# Editing a nanobody against a DUF2242 protein

A tyrosine on one strand marks the binding site of the target, a DUF2242 domain-containing protein from Dechloromonas. With a phenylalanine and a valine from a helix, it forms a hydrophobic patch bordered by charged residues. All structures and binding outcomes here are computed predictions, not laboratory measurements.

Target sequence, possibly a single domain: MFRSRLLRLSAVATLLAVAGCSTAPAPVYRLESFEAETPFQYHSDLPPLVLCEYGKRALLSQAYEVDASVPSNIRGSKFFQPQAEQQVQLRITLTCMGTGRDTTIYANALQTRYELKAGGSSTGLSVSGLGSISVPWPTDKNSLVKVGEETIADADFYRRLFVLIENLAE

Starting nanobody: DVQLQASGGGSVQAGGSLRLSCVASQNFDASGMSGWYRQVPGSQRERVALIFDRIIYYAGSVEGRFTISRDNAKNSIYLQMNNLKPEDSAVYYCRAWIQGYYWGQGTQVTVSS

Computed backbone of the complex, before any changes:
């Protein structure tokens, strides 16, 4: 009786340990595949500076604030407010480079998320010999706090942008 | 050298349908767009439809009537043209990225009233 119960408990513990190991997420750098064909680029037969001019126009046409002080490196920014307590910023960088007989435009898009938090913090001052004093600071009613930032990896996001650029080029 | 062979044009009455085909001699490259263009004599070539993987564009004048598709196994791009109008009469050209942009030979589409 005792040997069979101990063996069953040992088998259960072994299975649980294996299950626990299998739930650990892989480090992000191991998920990076460095593929040759990616959605973050498209090829054009236009010269680099001409292609990026249309890239600028594409972003302007979608109400992005654009910095094109470097003509081959276009930077656009746009704010969204999906809900009253949330703000999202999209930042798009377009880079146009000659590649042999053609031009490649590369795009990188960052999504930064902000949330309105009840502003202000209560700072407790503790002074030896005088006791503790809690001084309420004036609260800012609305404080935007960055809560996340990530590269947009959705292929269709970039393909929609590139199709718009191609359409404007004619 | 890469070749694009466009076909499927012809004469049709208004309201009719045609299917254009464009066959490539090599596999399509996902890093570029494919599409159909048309040209009326004396006018600039105009974009009719683009395909970039799952993202598709149509010119406003053909939206809802034309359908672009791609068959990678057959190295082919198609344009299904329904409810054709006399204004659709033109020479139709395909364009594809295959380590460079290439144009097909034109195929005539004529739509009579």
């Amino acid at each position: 009786m005792f040997r069979s119960r101990l063996l069953r408990l040992s088998a259960v513990a072994t299975l649980l340990a294996v299950a626990g190991c299998s739930t650990a997420p892989a480090p992000v750098y191991r998920l990076e595949s460095f593929e040759a064909e990616t959605p973050f680029q498209y090829h054009s037969d236009l010269p680099p500076l001409v292609l990026c001019e249309y890239g600028k126009r594409a972003l302007l046409s979608q109400a992005y604030e654009v910095d094109a002080s470097v003509p081959s490196n276009i930077r656009g920014s746009k704010f969204f407010q999906p809900q009253a307590e949330q703000q999202v910023q999209l930042r798009i960088t377009l880079t146009c480079m000659g590649t042999g007989r053609d031009t490649t435009i590369y795009a990188n898009a960052l999504q930064t998320r902000y949330e309105l938090k009840a502003g202000g913090s209560s700072t407790g001052l503790s002074v030896s010999g005088l006791g503790s004093i809690s001084v309420p600071w004036p609260t800012d009613k609305n404080s935007l706090v960055k809560v996340g930032e990530e590269t947009i990896a959705d292929a269709d996001f970039y393909r929609r942008l590139f199709v718009l650029i191609e359409n404007l080029a004619e | 050298d890469v070749q694009l062979q466009a076909s499927g044009g012809g004469s049709v009455q208004a309201g009719g349908s045609l299917r254009l085909s464009c066959v490539a001699s090599q596999n399509f490259d996902a890093s570029g767009m494919s599409g159909w263009y048309r040209q009326v004599p004396g006018s600039q070539r105009e974009r009719v439809a683009l395909i970039f993987d799952r993202i598709i564009y149509y010119a406003g004048s053909v939206e809802g009537r034309f359908t672009i598709s791609r068959d990678n196994a057959k190295n082919s791009i198609y344009l299904q043209m329904n409810n054709l109008k006399p204004e659709d009469s033109a020479v139709y050209y395909c364009r594809a990225w295959i380590q460079g942009y290439y144009w097909g030979q034109g195929t005539q589409v004529t739509v009579s009233s």

Numbering is sequential along each chain rather than by an antibody scheme. Each candidate is made from, and compared with, the best design so far, called the parent.

## Phenylalanine 52 to glutamine

In the binder's CDR2 loop, Phe52 rests against the target's Tyr42, Arg159, Phe162 and Val163. Does a candidate with glutamine here hold on more tightly?

Result: Seemingly not; its predicted grip loosens sharply. No reliable pose emerges. A polar amide is probably a poor substitute for a ring on this largely hydrophobic patch.

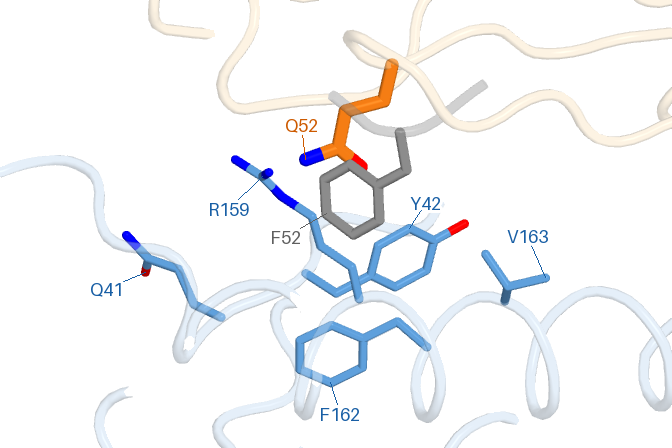
Phenylalanine 52 (gray) to glutamine (orange), with target Gln41, Tyr42, Arg159, Phe162 and Val163 in blue. These views use one predicted model apiece and draw its polar contacts as dashes; some don't hold up in repeat predictions, and the text doesn't count them.

## Arginine 54 to glycine

Arg54 in CDR2 forms a salt bridge with the target's Asp156. How is binding affected by glycine here?

Result: Very negatively, the prediction says. The binder cannot be placed confidently. Removing the side chain forfeits the bridge and may also make the loop too flexible.

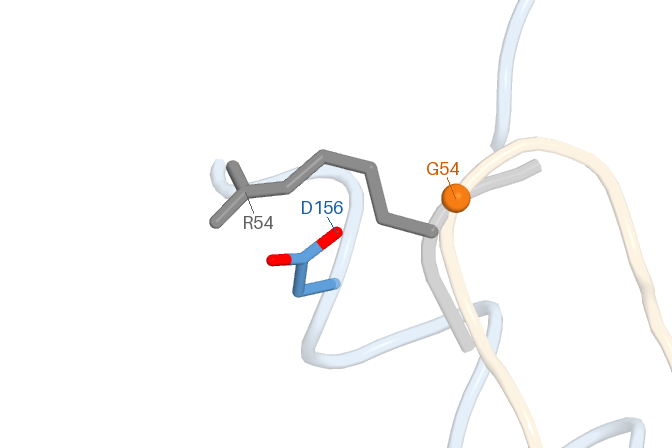
Arginine 54 to glycine, with target Asp156.

## Arginine 54 to asparagine, tyrosine 101 to glutamate

Binder Arg54 pairs with target Asp156, while Tyr101 in CDR3 lies along target His43, Ser44 and Asp45 and hydrogen-bonds to the His43 backbone. With asparagine and glutamate in their places, would you call this a stronger or weaker binder?

Result: Weaker, as modelled. The pose changes, and neither new residue keeps a steady contact. Glutamate may be repelled by target Asp45, though the two edits cannot be judged separately.

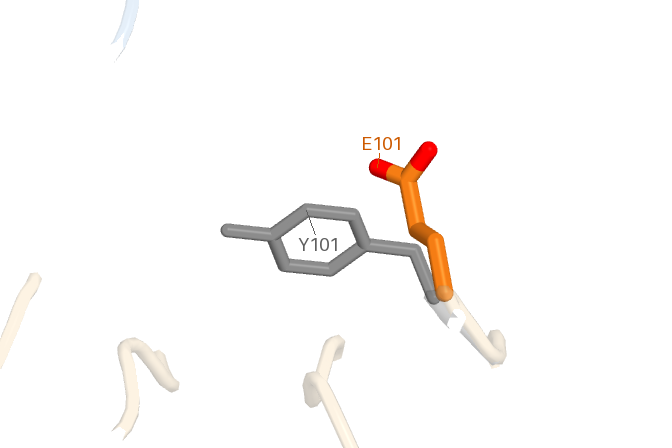
Tyrosine 101 to glutamate, with the parent overlaid on the candidate's pose and no target residue drawn.

## Aspartate 53 to glycine

Asp53 in CDR2 leans on and salt-bridges the target's Arg159, but also sits near its like-charged Asp156. Suppose glycine is introduced. What happens to binding?

Result: It is predicted to improve, and this candidate becomes the parent. Gly53 only grazes target Arg159, while binder Ser31 gains contact with target Gln41 and binder Arg47 a backbone hydrogen bond with target Glu170. Relief from repulsion or crowding may outweigh the lost bridge.

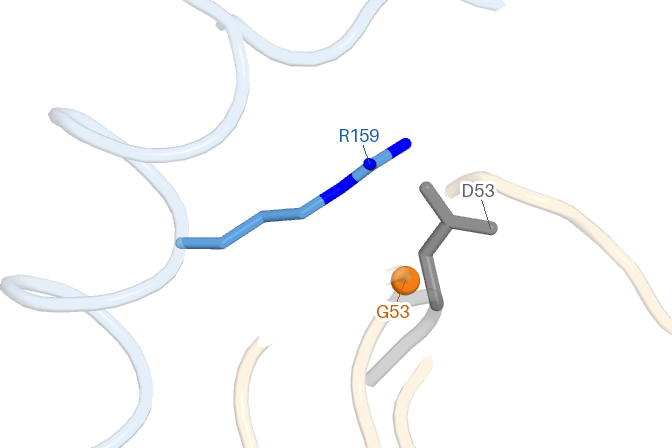
Aspartate 53 to glycine, with target Arg159.

## Isoleucine 55 to phenylalanine, tyrosine 101 to serine

Ile55 in CDR2 nestles against the target helix at Asp156, Arg159, Arg160 and Val163; binder Tyr101 covers target His43 through Asp45. With phenylalanine and serine, respectively, does the candidate hold on more tightly?

Result: Seemingly not; its computed grip is far looser. There is no trustworthy pose. The larger ring could crowd the helix, and serine offers little surface for packing.

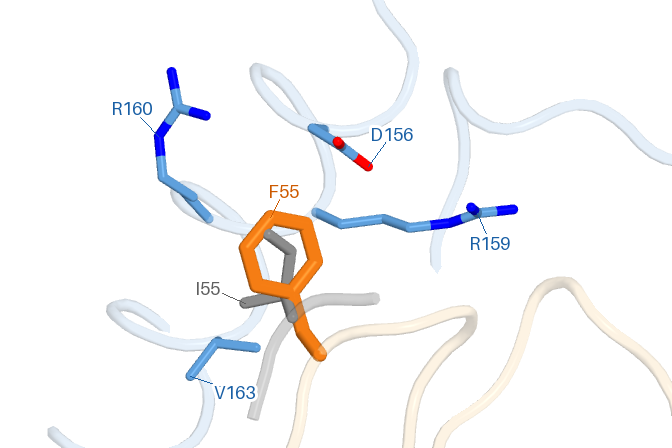
Isoleucine 55 to phenylalanine, with target Asp156, Arg159, Arg160 and Val163.

## Tyrosine 101 to lysine

Binder Tyr101 touches the target's His43, Ser44 and acidic Asp45. How does a positively charged lysine affect binding?

Result: Negatively, by prediction. Lys101 salt-bridges target Asp45 but gives up His43 and Ser44, and binder Trp97 leaves target Asp102. The charge pair apparently fails to repay what the ring provides.

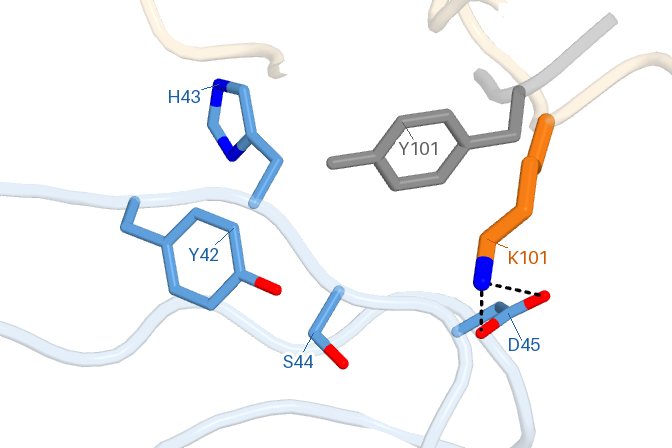
Tyrosine 101 to lysine, with target Tyr42, His43, Ser44 and Asp45.

## Isoleucine 55 to phenylalanine

Binder Ile55 sits among target Asp156, Arg159, Arg160 and Val163. If phenylalanine is the only edit, is the binder stronger or weaker?

Result: Much weaker in the prediction, with no dependable pose. This edit is thus harmful by itself, probably because a bulky ring fits poorly where the compact isoleucine sits.

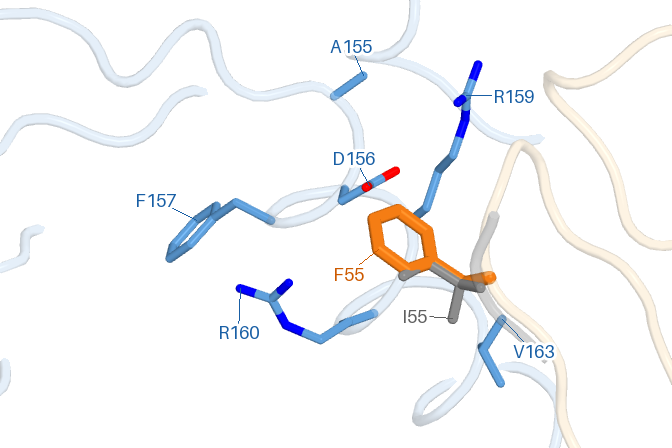
Isoleucine 55 to phenylalanine, overlaid on the parent's pose, with target Asp156, Arg159, Arg160 and Val163.

## Aspartate 29 to serine, tyrosine 101 to lysine

Asp29 in CDR1 lies near the target's Glu37, another negative charge, and binder Tyr101 spans target His43 through Asp45. Suppose serine and lysine replace them. What happens to binding?

Result: Little change is expected, and the parent stays. Ser29 hydrogen-bonds to target Glu37, as do the backbones of binder Ala30 and Ser31. Lys101 bridges to target Asp45 and Glu166, while binder Arg95 loses its bridge to the latter. Since lysine alone sets this parent back, serine appears to compensate.

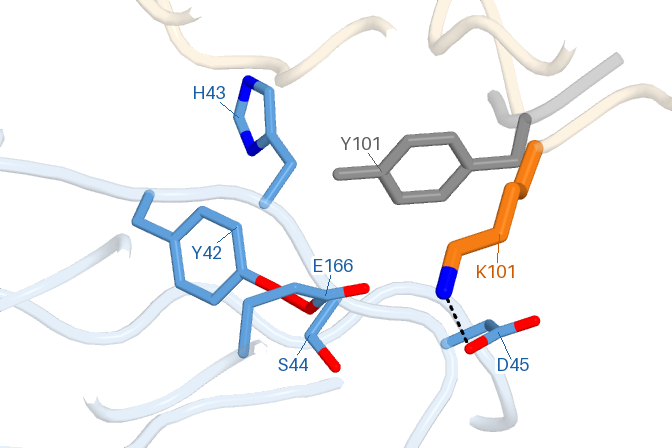
Tyrosine 101 to lysine, with target Tyr42, His43, Ser44, Asp45 and Glu166.

## Aspartate 29 to serine, glutamine 99 to histidine

Binder Asp29 neighbours target Glu37, whereas Gln99 in CDR3 has no lasting contact. With serine and histidine there, does the candidate hold on more tightly?

Result: Seemingly yes; predicted binding improves, and both edits pass into the parent. Ser29 and the binder's Ala30 backbone hydrogen-bond to target Glu37, and binder Ser31 to the backbone of target Thr38, although binder Tyr101 lets go of target His43. His99 merely brushes target Asp102. Replacing repulsion with a hydrogen bond plausibly helps, but histidine may contribute too.

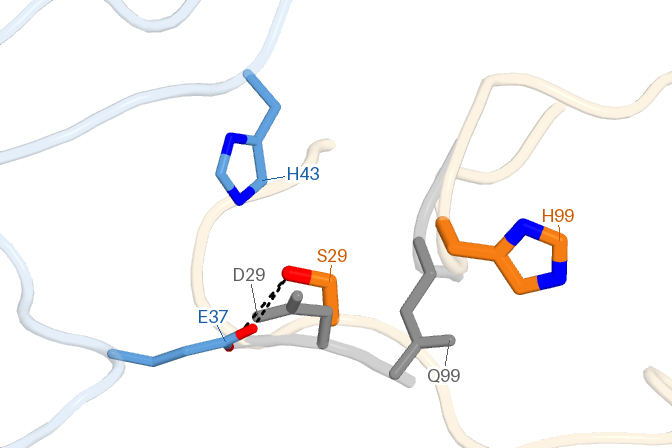
Aspartate 29 to serine and glutamine 99 to histidine, with target Glu37 and His43.

## Arginine 54 to tyrosine, tryptophan 97 to histidine

Binder Arg54 rests on and salt-bridges target Asp156; Trp97 in CDR3 covers target His43, Ser44 and Asp102. How is binding affected by tyrosine and histidine in their places?

Result: As computed, it isn't, really, and neither edit is kept. Tyr54 skims target Asp156 and Arg159. His97 touches target His43 and hydrogen-bonds to Asp102, and binder Tyr101 regains target His43. These gains may offset the missing salt bridge.

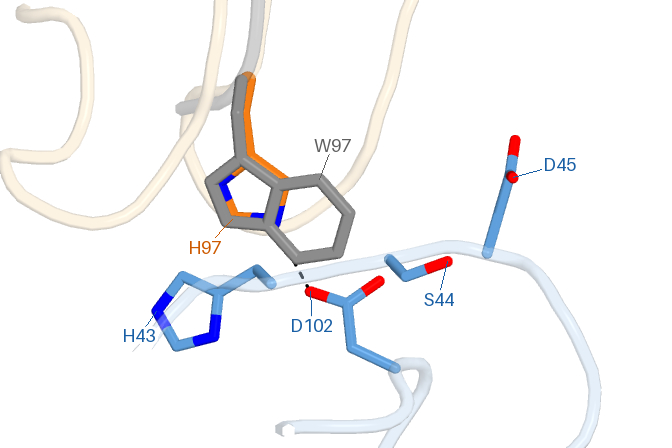
Tryptophan 97 to histidine, with target His43, Ser44, Asp45 and Asp102.

## Arginine 95 to proline

Arg95 in CDR3 forms salt bridges with the target's Asp45 and Glu166. Would proline make a stronger or weaker binder?

Result: A far weaker one, as modelled, and its placement is uncertain. Proline cannot pair with either acid and may distort the base of the loop.

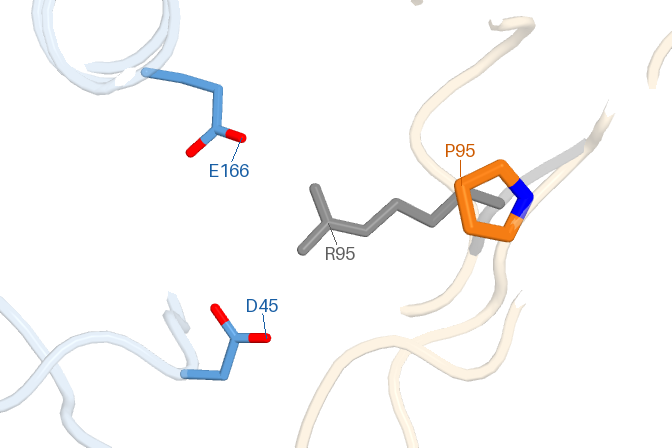
Arginine 95 to proline, overlaid on the parent's pose, with target Asp45 and Glu166.

## Tyrosine 101 to lysine in the current parent

Binder Tyr101 now rests only on target Asp45. Suppose lysine is introduced in this setting. What happens to binding?

Result: It is expected to weaken. Lys101 keeps that contact and adds a salt bridge to it, so the contacts do not explain the decline.

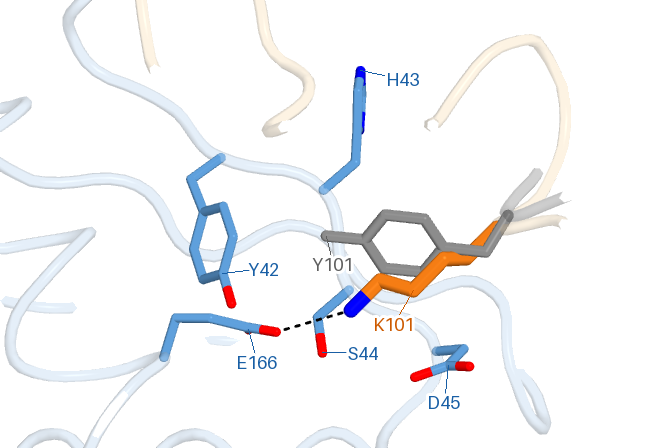
Tyrosine 101 to lysine, with target Tyr42, His43, Ser44, Asp45 and Glu166.

## Serine 29 to tyrosine, tyrosine 101 to phenylalanine

Binder Ser29 hydrogen-bonds to target Glu37, and binder Tyr101 touches target Asp45. With tyrosine and phenylalanine, respectively, does the candidate hold on more tightly?

Result: Seemingly not; its modelled grip loosens greatly. Phe101 lies along target His43 through Asp45, while Tyr29 presses on target Glu37 without the hydrogen bond. Binder Ala30 and Ser31 lose their bonds to target Glu37 and Thr38. Bulk may disturb CDR1, but neither edit is tested alone.

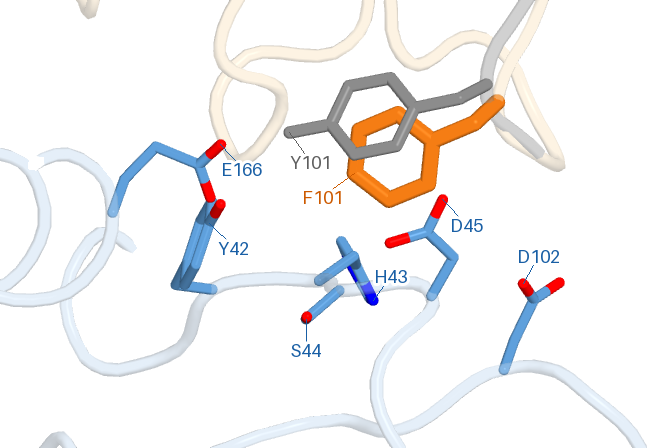
Tyrosine 101 to phenylalanine, with target Tyr42, His43, Ser44, Asp45, Asp102 and Glu166.

## Glycine 53 to histidine

Binder Gly53 makes only glancing contact with target Arg159. How is binding affected by histidine?

Result: Very negatively, by prediction, leaving no convincing pose. With glycine also outperforming aspartate, this position may lack room or need glycine's backbone freedom.

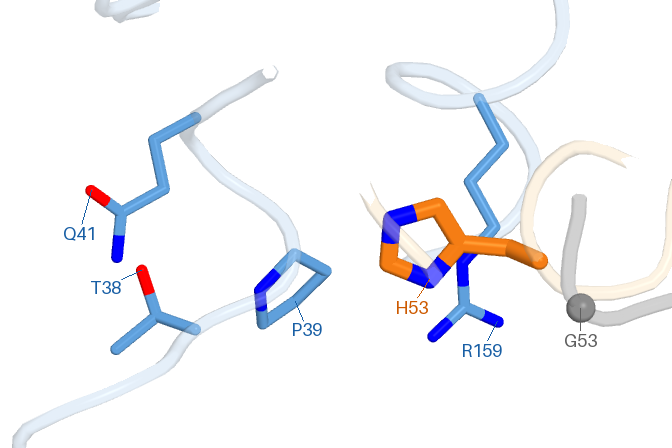
Glycine 53 to histidine, overlaid on the parent's pose, with target Thr38, Pro39, Gln41 and Arg159.

## Tyrosine 57 to leucine

Tyr57 in CDR2 lies against the target's Asn167. With leucine here, would you call the binder stronger or weaker?

Result: Stronger, as predicted, and the edit is kept. Leu57 reaches target Val163 as well as Asn167, although binder Arg47 leaves target Glu166 and binder Arg95 loses its bridge to target Asp45. The smaller hydrophobic side chain probably fits the helix more snugly.

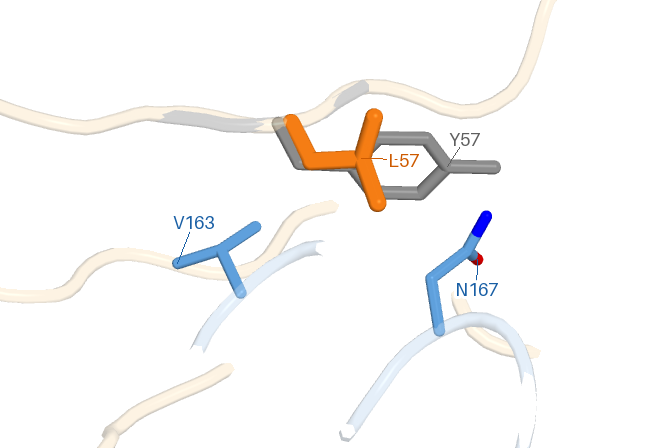
Tyrosine 57 to leucine, with target Val163 and Asn167.

## What this target wants

The best design combines aspartate 29 to serine, aspartate 53 to glycine, tyrosine 57 to leucine and glutamine 99 to histidine. Its interface is confidently modelled, and its predicted binding is far better than the starting nanobody's.

Final sequence: DVQLQASGGGSVQAGGSLRLSCVASQNFSASGMSGWYRQVPGSQRERVALIFGRIILYAGSVEGRFTISRDNAKNSIYLQMNNLKPEDSAVYYCRAWIHGYYWGQGTQVTVSS

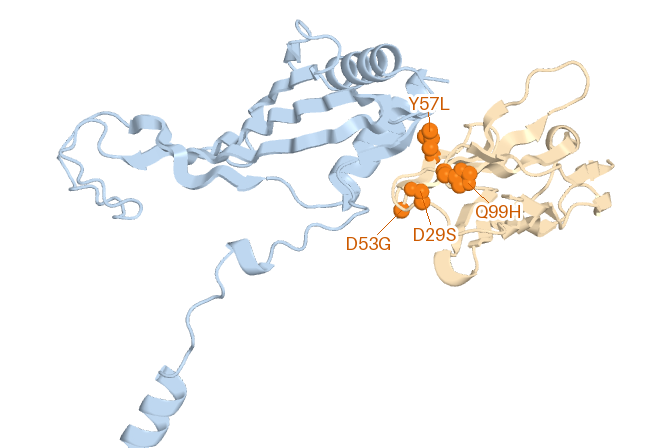
The final complex, with the target pale blue, the binder pale orange and the edited side chains as orange spheres.

The predictions favor hydrophobic cover for the target's Tyr42 and nearby helix: an aromatic ring at binder position 52 and branched aliphatic side chains at 55 and 57, alongside the untested Met33. They prefer glycine at binder position 53, and a small, neutral side chain at 29, where the neighbouring CDR1 backbone bonds to target Glu37. Binder Arg95 and Arg54 complement target Glu166 and Asp156, and rings at binder positions 97 and 101 cover target His43 through Asp45. Tyrosine 54 and histidine 97 are tolerated together.

In the binder, the predictions argue against glutamine at 52, histidine at 53, glycine at 54, phenylalanine at 55 and proline at 95. They also disfavor trading Tyr101 for lysine, even though it adds a salt bridge.